Stepwise mutation of a nanobody against the FlgD Ig-like domain-containing protein from Calditrichota bacterium

Target sequence, which may be one domain of the full protein: MFRREKTHKLLQETQSLEMPGEFNLAQNSPNPFSGQTAICFSVPQPGNIKIMVYNHREELQCTLHDGYLEPGSYRLIWNGSGSESRPLKPGSYHYCLQAEGFFVTRKLTITQVSK

Starting nanobody sequence: QVQLQESGGGLVQAGGSLRLSCAASGTIDSGYEMGWYRQAPGKQREWVAGIFPLGTAAYADFVKGRFTISRDNAKNTVFLQMNSLKPEDTAVYYCNRLDGPYPWERAPWGKGTQVTVSS

Modelled complex:
Amino acid sequence: MFRREKTHKLLQETQSLEMPGEFNLAQNSPNPFSGQTAICFSVPQPGNIKIMVYNHREELQCTLHDGYLEPGSYRLIWNGSGSESRPLKPGSYHYCLQAEGFFVTRKLTITQVSK
Amino acid sequence: QVQLQESGGGLVQAGGSLRLSCAASGTIDSGYEMGWYRQAPGKQREWVAGIFPLGTAAYADFVKGRFTISRDNAKNTVFLQMNSLKPEDTAVYYCNRLDGPYPWERAPWGKGTQVTVSS
Repeated sequence: MFRREKTHKLLQETQSLEMPGEFNLAQNSPNPFSGQTAICFSVPQPGNIKIMVYNHREELQCTLHDGYLEPGSYRLIWNGSGSESRPLKPGSYHYCLQAEGFFVTRKLTITQVSK
Repeated sequence: QVQLQESGGGLVQAGGSLRLSCAASGTIDSGYEMGWYRQAPGKQREWVAGIFPLGTAAYADFVKGRFTISRDNAKNTVFLQMNSLKPEDTAVYYCNRLDGPYPWERAPWGKGTQVTVSS
């Protein structure tokens, strides 16, 4: 199971009143992770946005978001669960943002808890 | 140093087909996600299609069903088969990496290849 948390859509006075000027997909944090991670991204114009996770074999593991979003900055909290709410195995994965006219990928790493 | 060379463009009538090629030289290997982009005069460059190293593809909605991206990893080459071309597809087409959104995470852009679709 995953959980999505929408973050701030408005710019503060000291940073400008304008919405984000471009799409962006930030490196997830923490990375590597074992419990939860945050995936932050920005949307400069309204439209359908997909956030997807693939394993190293290019098999879709889950879709964290697929739907219409207004312009703004967003934060997704993800616990590393894939399809059917099963935890994904430790390893390397790709996550991507797809929008009309925009596509970008980044890598993330899931670890087991250890010390 | 990576160099990208696009080819296969030309002038075609609406409804026609073209096949674009993107040859990569230098240190880009078959391990990167690659994509096609296009830029019409006065517009921003936009993503058209992408392909993962093992062949999984993604497409922008405006080309879905008409374009097919593919790759030949042995030749370090990516292709774009464009069918049912429309005047709106007129643009310079470019290839590049899809990983990371920042300019320093991509190879320098090539010269592109011009596609012109007449009505």

The target was the FlgD Ig-like domain-containing protein, and the binder was a single-domain antibody of 119 residues. Residues are numbered sequentially along each chain shown, not by an antibody scheme. All mutations were made in the binder. The structures were modelled, and the effects on binding were predicted by scoring those modelled interfaces; nothing was measured.

The site combined a strand surface with neighbouring loops. Target Phe102, Phe103, Met52 and Tyr54 offered greasy and aromatic surface, while target Glu58, Arg57, Glu100 and Arg106 supplied charge around it. In the starting model, three parts of the binder shared this surface. In CDR2, Phe52 lay against target Tyr54, Glu58 and Phe103, and the stretch from Leu54 to Thr56 gathered around target Glu58. In CDR3, the backbones of Leu98 and Gly100 both hydrogen-bonded to the backbone of target Thr105, and Glu105 formed a salt bridge with target Arg106. From the framework, Trp47 covered target Gln98, Gly101, Phe102 and Phe103. Each step below was compared with the running best, which at first was the starting design.

Step 1. The mutations were p.Leu54Thr and p.Gly100Leu. Leu54 had packed against target Arg57 and Glu58, with a backbone hydrogen bond to Glu58; Gly100 had paired backbone to backbone with target Thr105. Together the changes were predicted to be strongly damaging, and the running best was kept. Thr54 still packed on and hydrogen-bonded to target Glu58 but lost Arg57, while Leu100 exchanged the Thr105 pairing for a backbone hydrogen bond to Arg106. Unchanged Phe52 also lost target Tyr54 and Phe103. The smaller, more polar threonine probably covered less surface, although the two effects could not be separated.

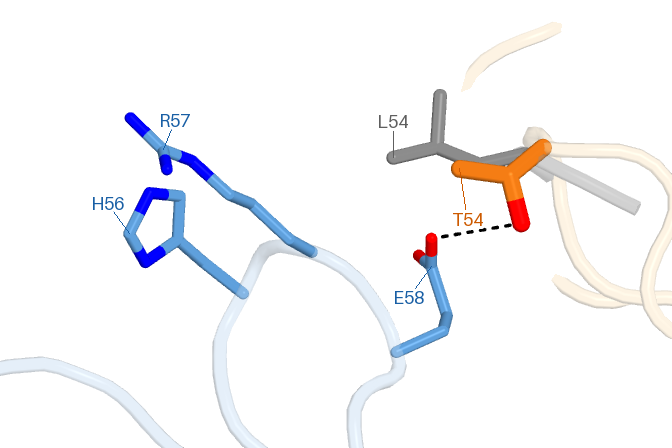
Close-up of p.Leu54Thr with target His56, Arg57 and Glu58; the old side chain is gray, the new one orange and the target residues blue. Dashes in these pictures mark polar contacts in a single prediction; the text goes by what most predictions agree on, which may be fewer bonds.

Step 2. Three mutations were combined: p.Glu33Pro, p.Asp99Glu and p.Pro101Asp. Glu33 had hydrogen-bonded to target His94 and packed on Thr105, Asp99 had made only slight contact with target Val104 and Thr105, and Pro101 had rested on target Val104 and Arg106. The calculation found the set neutral, so it was not carried forward. Pro33 made no steady contact, but Glu99 and Asp101 took over the backbone pairing with target Thr105 that Leu98 and Gly100 had lost. Asp101 also packed on target Arg106 and Lys107, and its side chain hydrogen-bonded to the Lys107 backbone. An acidic residue beside two basic ones may have offset the losses.

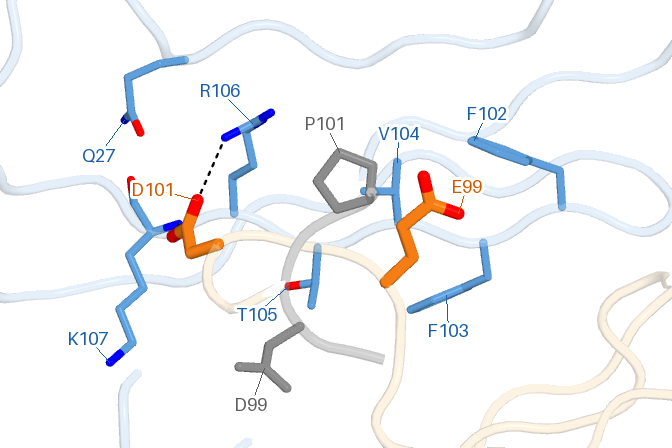
Close-up of p.Pro101Asp and p.Asp99Glu, with the old binder laid onto the new pose, near target Thr105, Arg106 and Lys107.

Step 3. A single mutation, p.Phe52Leu, was tested. Phe52 had packed against target Tyr54, Glu58 and Phe103. Alone, the change was computed to be highly unfavorable, and phenylalanine stayed. Leu52 retained only target Glu58. The likely reason is size: leucine is smaller and not aromatic, and nothing else filled in against Tyr54 and Phe103.

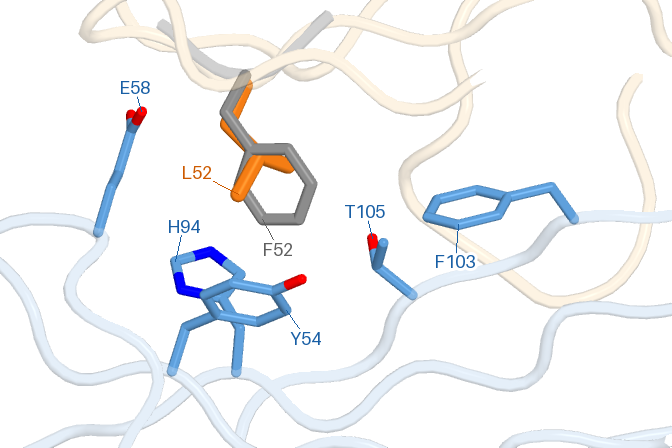
Close-up of p.Phe52Leu with target Tyr54, Glu58 and Phe103.

Step 4. The mutations were p.Phe52Tyr and p.Pro53Ile. The first again altered the residue lying on target Tyr54, Glu58 and Phe103; the second replaced a proline that only grazed Glu58. Predicted binding was much weaker, and neither mutation was kept. The model did not settle on a reliable placement, so no new contacts could be read. The added hydroxyl of tyrosine may have suited this greasy contact poorly, but the isoleucine could equally have contributed.

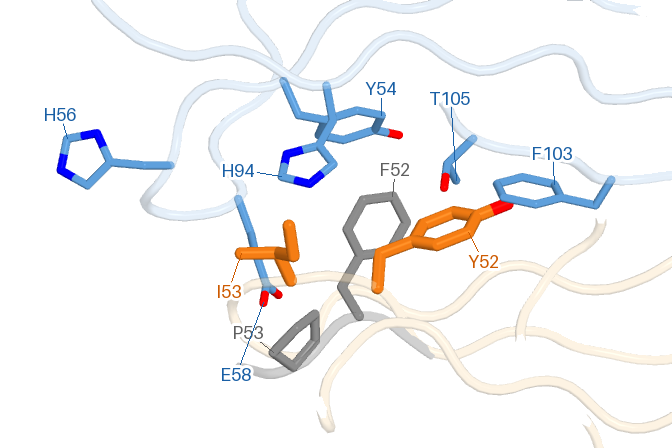
Close-up of p.Phe52Tyr and p.Pro53Ile, with the variant laid onto the earlier design's pose, near target Tyr54, Glu58 and Phe103.

Step 5. This step joined p.Phe52Leu with p.Leu98Lys and p.Pro101Lys. Besides the Phe52 contacts, it altered Leu98, which packed on target Phe103 and paired through its backbone with Thr105, and Pro101, which touched target Val104 and Arg106. The trio was strongly disfavored by the calculation, leaving the running best in place. Its modelled interface was too uncertain to interpret. Since p.Phe52Leu had already been highly unfavorable alone, the share due to the lysines is unknown.

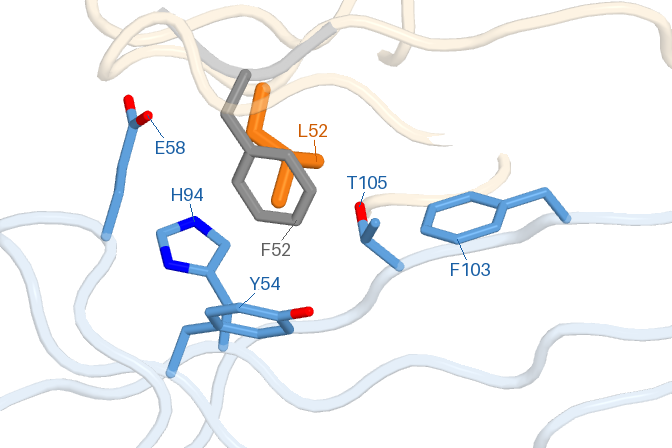
Close-up of p.Phe52Leu, with the variant laid onto the earlier design's pose, near target Tyr54, Glu58 and Phe103.

Step 6. Two glutamates were introduced, p.Leu54Glu and p.Tyr102Glu. Leu54 had covered target Arg57 and Glu58, and Tyr102 had packed on and hydrogen-bonded to target Asn24. The pair was predicted to bind far worse and was dropped. No dependable arrangement emerged from the model. One plausible cause is repulsion between Glu54 and target Glu58, which carry the same charge.

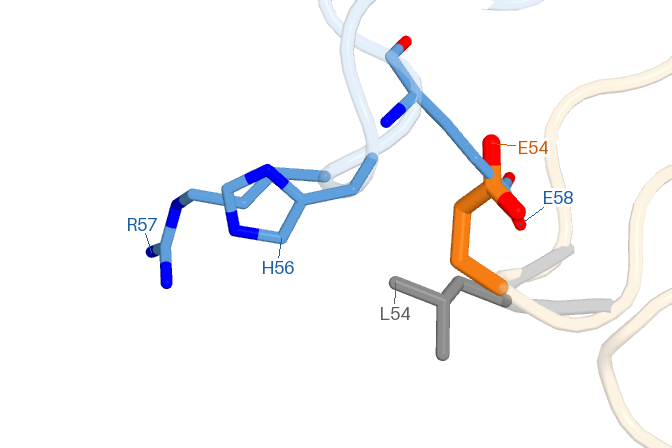
Close-up of p.Leu54Glu, with the variant laid onto the earlier design's pose, near target Arg57 and Glu58.

Step 7. The mutations p.Leu54Phe, p.Leu98Val and p.Pro101Leu exchanged one nonpolar side chain for another. The old residues had touched target Arg57 and Glu58, target Phe103 and Thr105, and target Val104 and Arg106, respectively. Even so, the combination was computed to be severely unfavorable, and the running best stood. With no trustworthy pose, the contacts gave no explanation, and none of the three could be singled out.

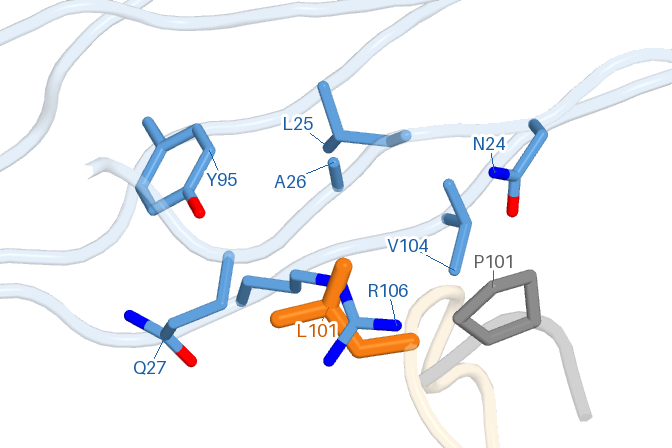
Close-up of p.Pro101Leu, with the variant laid onto the earlier design's pose, near target Asn24, Val104 and Arg106.

Step 8. Only p.Gly55Leu was made. Gly55 had contributed a backbone hydrogen bond to target Glu58. The mutation was predicted to be strongly damaging, so glycine remained. The new contacts could not be resolved with confidence. Glycine has no side chain, and the bulk of leucine probably did not fit so close to the target.

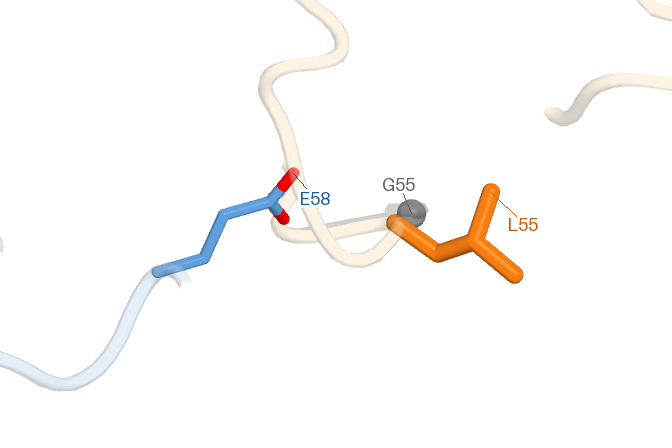
Close-up of p.Gly55Leu, with the variant laid onto the earlier design's pose, near target Glu58.

Step 9. The mutations were p.Glu33Ala, p.Leu98Pro and p.Gly100Leu. Glu33 had hydrogen-bonded to target His94 and packed on Thr105; Leu98 had packed on target Phe103, and both it and Gly100 had paired with the Thr105 backbone. Predicted binding fell sharply, and the set was rejected. Pro98 kept its packing and backbone bond, but Ala33 and Leu100 made only marginal contact with target Thr105 and Arg106. Contacts from Pro101 and the Tyr102 bond to target Asn24 also vanished. The loss of polar and backbone bonding fits the result without identifying a single cause.

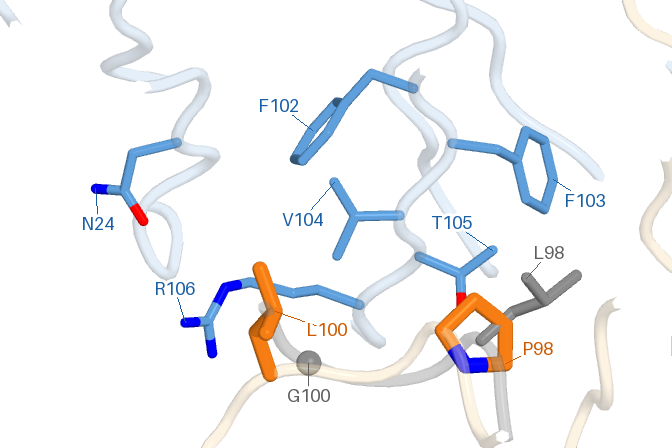
Close-up of p.Leu98Pro and p.Gly100Leu with target Phe103, Thr105 and Arg106.

Step 10. Here p.Phe52Leu was paired with p.Ala58Phe. Phe52 still covered target Tyr54, Glu58 and Phe103, while Ala58 packed only on Phe103. The pair was favored by the calculation and became the running best. Leu52 kept target Glu58, and Phe58 packed on Met52, Tyr54 and Phe103. Glu33 gained packing on target His94, though Pro101 lost Val104 and Tyr102 lost its bond to Asn24. The new aromatic ring probably replaced the cover that p.Phe52Leu alone had given up.

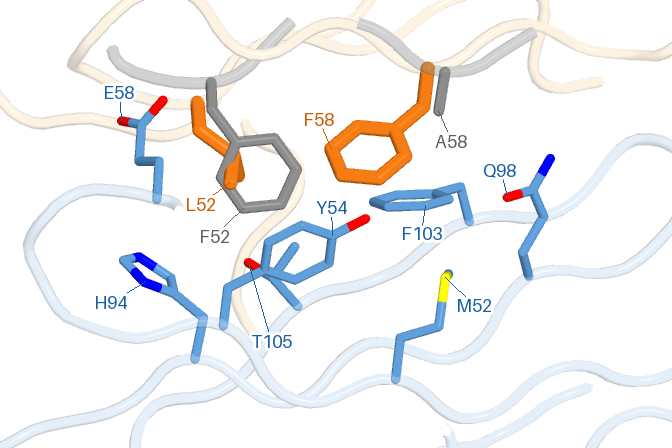
Close-up of p.Phe52Leu and p.Ala58Phe with target Met52, Tyr54, Glu58 and Phe103.

Step 11. On this new background, p.Leu54Ile was tested alone. Leu54 packed on target Arg57 and Glu58 and made its backbone hydrogen bond to Glu58. The mutation was predicted to bind worse, and leucine was retained. Ile54 preserved all of those contacts; the only listed loss was packing of binder Phe62 on target Glu100. The contacts therefore explain little, though the different branching of isoleucine may have fitted less well.

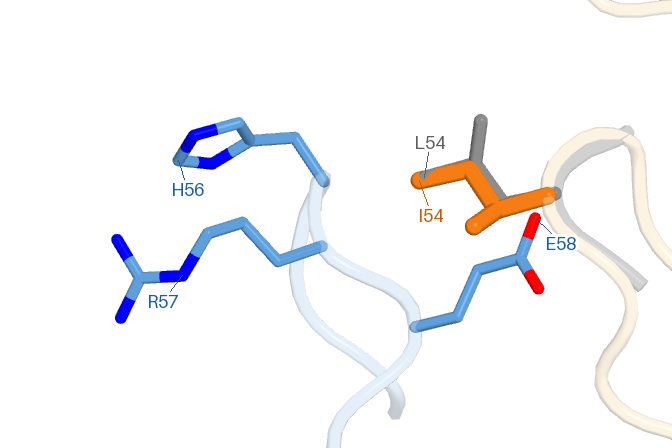
Close-up of p.Leu54Ile with target His56, Arg57 and Glu58.

Step 12. The single mutation was p.Glu33Pro. In the running best, Glu33 hydrogen-bonded to and packed on target His94 and formed a salt bridge with Lys107. Its replacement was predicted to be advantageous and was carried forward. Pro33 packed on target Thr105 instead. The contacts do not account for this gain, since visible polar interactions were lost; they may have been worth less than they appeared.

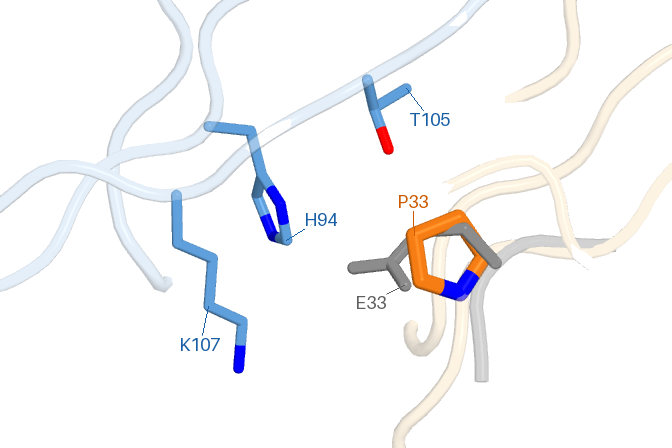
Close-up of p.Glu33Pro with target His94, Thr105 and Lys107.

Step 13. Next came p.Pro101Glu. Pro101 was packed on target Arg106. The mutation was predicted to be tolerated, with no clear change, and proline was kept. Glu101 only brushed target Arg106. Attraction between their opposite charges may have compensated for the reduced packing.

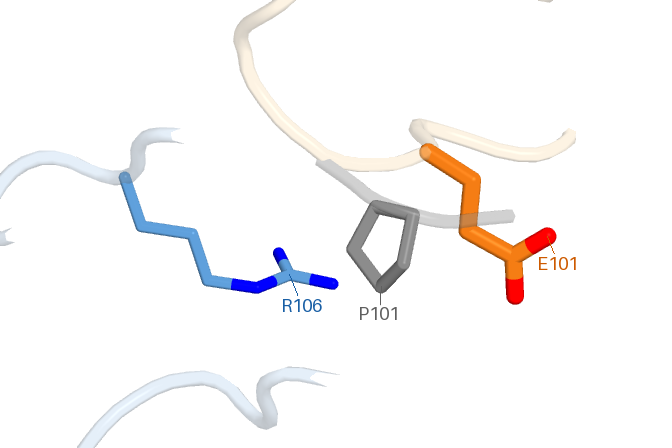
Close-up of p.Pro101Glu, with the old binder laid onto the new pose, near target Arg106.

Step 14. Two CDR2 mutations, p.Leu52Arg and p.Gly55Asp, were made together. Leu52 packed on target Glu58, and Gly55 gave that same residue a backbone hydrogen bond. The pair was computed to be extremely unfavorable and was discarded. The model offered no firm placement for either side chain. Asp55 would bring a negative charge near target Glu58, a possible source of repulsion, but Arg52 was not tested separately.

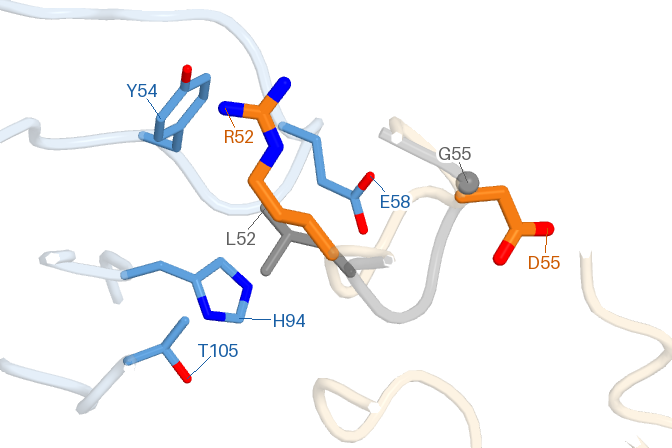
Close-up of p.Leu52Arg and p.Gly55Asp, with the variant laid onto the earlier design's pose, near target Tyr54 and Glu58.

Step 15. The mutations were p.Gly31Pro, p.Leu52Phe and p.Phe58Tyr. Gly31 had scarcely met target Lys107, Leu52 packed on Glu58, and Phe58 covered Met52, Tyr54 and Phe103. As a set they were predicted to bind much worse, and none was adopted. Pro31 had no steady contact. Phe52 reached target Glu58 and Phe103, and Tyr58 hydrogen-bonded to Tyr54 while packing on it and Phe103, but contact with Met52 was lost. Two large aromatic residues at 52 and 58 may have competed for the same space.

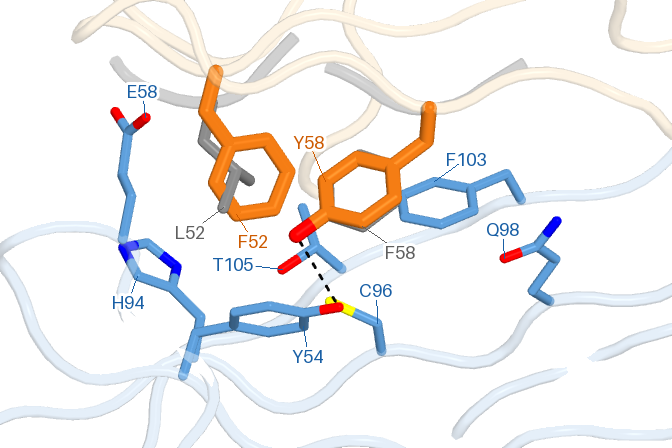
Close-up of p.Leu52Phe and p.Phe58Tyr with target Tyr54, Glu58 and Phe103.

Step 16. The mutations p.Ile28Thr, p.Thr56Met and p.Ala107Tyr were combined. Ile28 and Ala107 had no steady target contact, whereas Thr56 packed on target Glu58 and bonded to it through both backbone and side chain. Predicted binding was stronger, and all three entered the running best. Met56 kept the packing and backbone bond and added target Tyr54; Leu52 gained His94. Thr28 and Tyr107 still touched nothing steadily. The longer, greasier methionine is a plausible contributor, but its effect was not isolated.

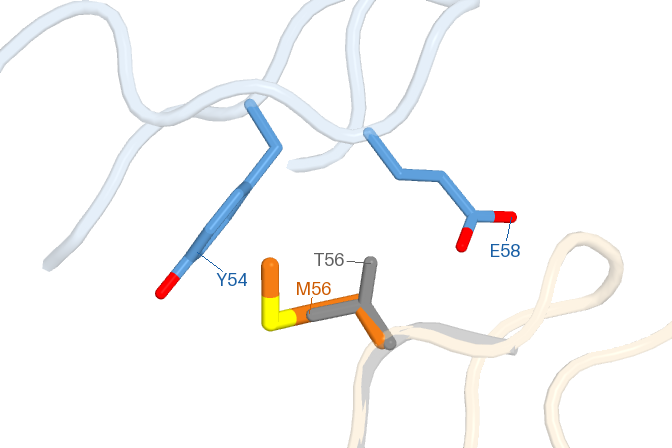
Close-up of p.Thr56Met with target Tyr54 and Glu58.

Step 17. The mutations were p.Leu52Glu and p.Tyr59Asn. Leu52 now packed on target Glu58 and His94, and the backbone of Tyr59 hydrogen-bonded to Gln98. The calculation strongly disfavored the pair, and the running best did not change. No reliable contacts could be assigned. Glu52 would place like charge near target Glu58, which may explain part of the loss.

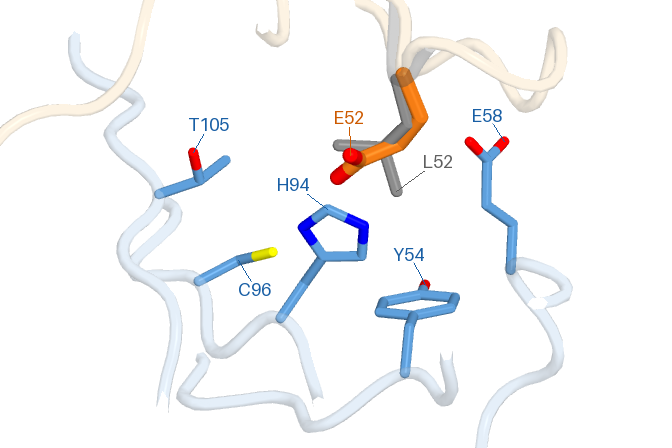
Close-up of p.Leu52Glu, with the variant laid onto the earlier design's pose, near target Tyr54, Glu58 and His94.

Step 18. The last mutations were p.Phe58Lys and p.Tyr59Phe. Phe58 packed on target Met52, Tyr54 and Phe103; Tyr59 supplied its backbone bond to Gln98. Together they were predicted to be damaging, and neither was kept. Lys58 hydrogen-bonded to target Tyr54 and still packed on Phe103, but it lost Met52 and the packing on Tyr54. Phe59 preserved the bond to Gln98. A charged, non-aromatic chain was probably a poor substitute on this greasy patch.

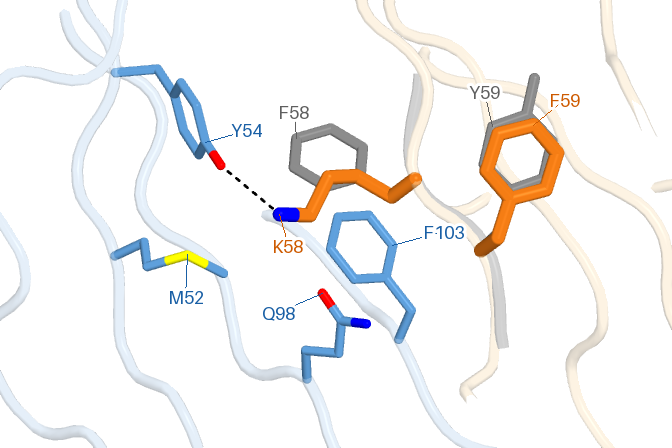
Close-up of p.Phe58Lys and p.Tyr59Phe with target Met52, Tyr54, Gln98 and Phe103.

The overall best was therefore the design reached at step 16, carrying p.Ile28Thr, p.Glu33Pro, p.Phe52Leu, p.Thr56Met, p.Ala58Phe and p.Ala107Tyr. It was predicted to bind far better than the starting design.

Final nanobody sequence: QVQLQESGGGLVQAGGSLRLSCAASGTTDSGYPMGWYRQAPGKQREWVAGILPLGMAFYADFVKGRFTISRDNAKNTVFLQMNSLKPEDTAVYYCNRLDGPYPWERYPWGKGTQVTVSS

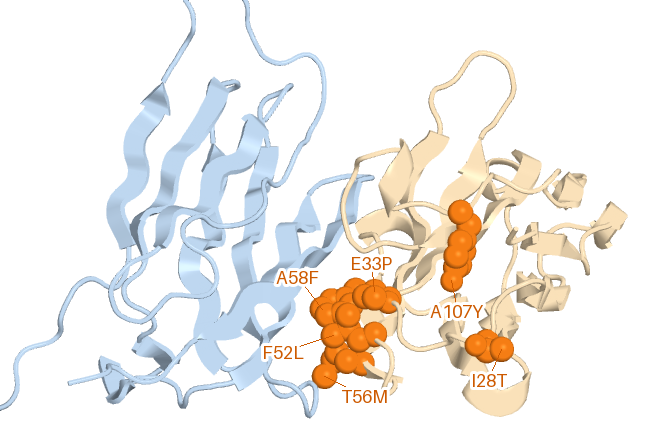
The whole final complex, with the target in pale blue, the binder in pale orange and the side chains that differ from the start as orange spheres.

What this target wants from a binder, as far as the predictions show, is a greasy CDR2 surface supported by backbone pairing from CDR3. Positions 52 and 58 should be considered together. The predictions favored leucine at 52 with phenylalanine at 58, where the ring covered target Met52, Tyr54 and Phe103; leucine at 52 without that ring was strongly disfavored. Charged residues at either position appeared only in losing combinations, so caution there is sensible but not proven.

Around target Glu58, position 54 favored leucine: isoleucine alone was worse, and threonine, glutamate and phenylalanine all failed in combinations. Position 55 favored glycine, since leucine alone was strongly damaging. Methionine at 56 looked promising, though it arrived with two other mutations. Adding acidic side chains near Glu58 is best avoided, on grounds of charge and of the combinations that failed.

Proline at 33 was favored alone in the improved background, yet formed part of a neutral set earlier, so its value may depend on context. In CDR3, Leu98 and Gly100 paired with the backbone of target Thr105, and every combination replacing Gly100 with leucine lost that pairing at 100 and fared far worse. Position 101 was more forgiving: glutamate alone was neutral, as was a set containing aspartate. Trp47, against target Phe102 and Phe103, and Glu105, in its salt bridge with target Arg106, were never varied; their contacts in the final model make them reasonable to preserve.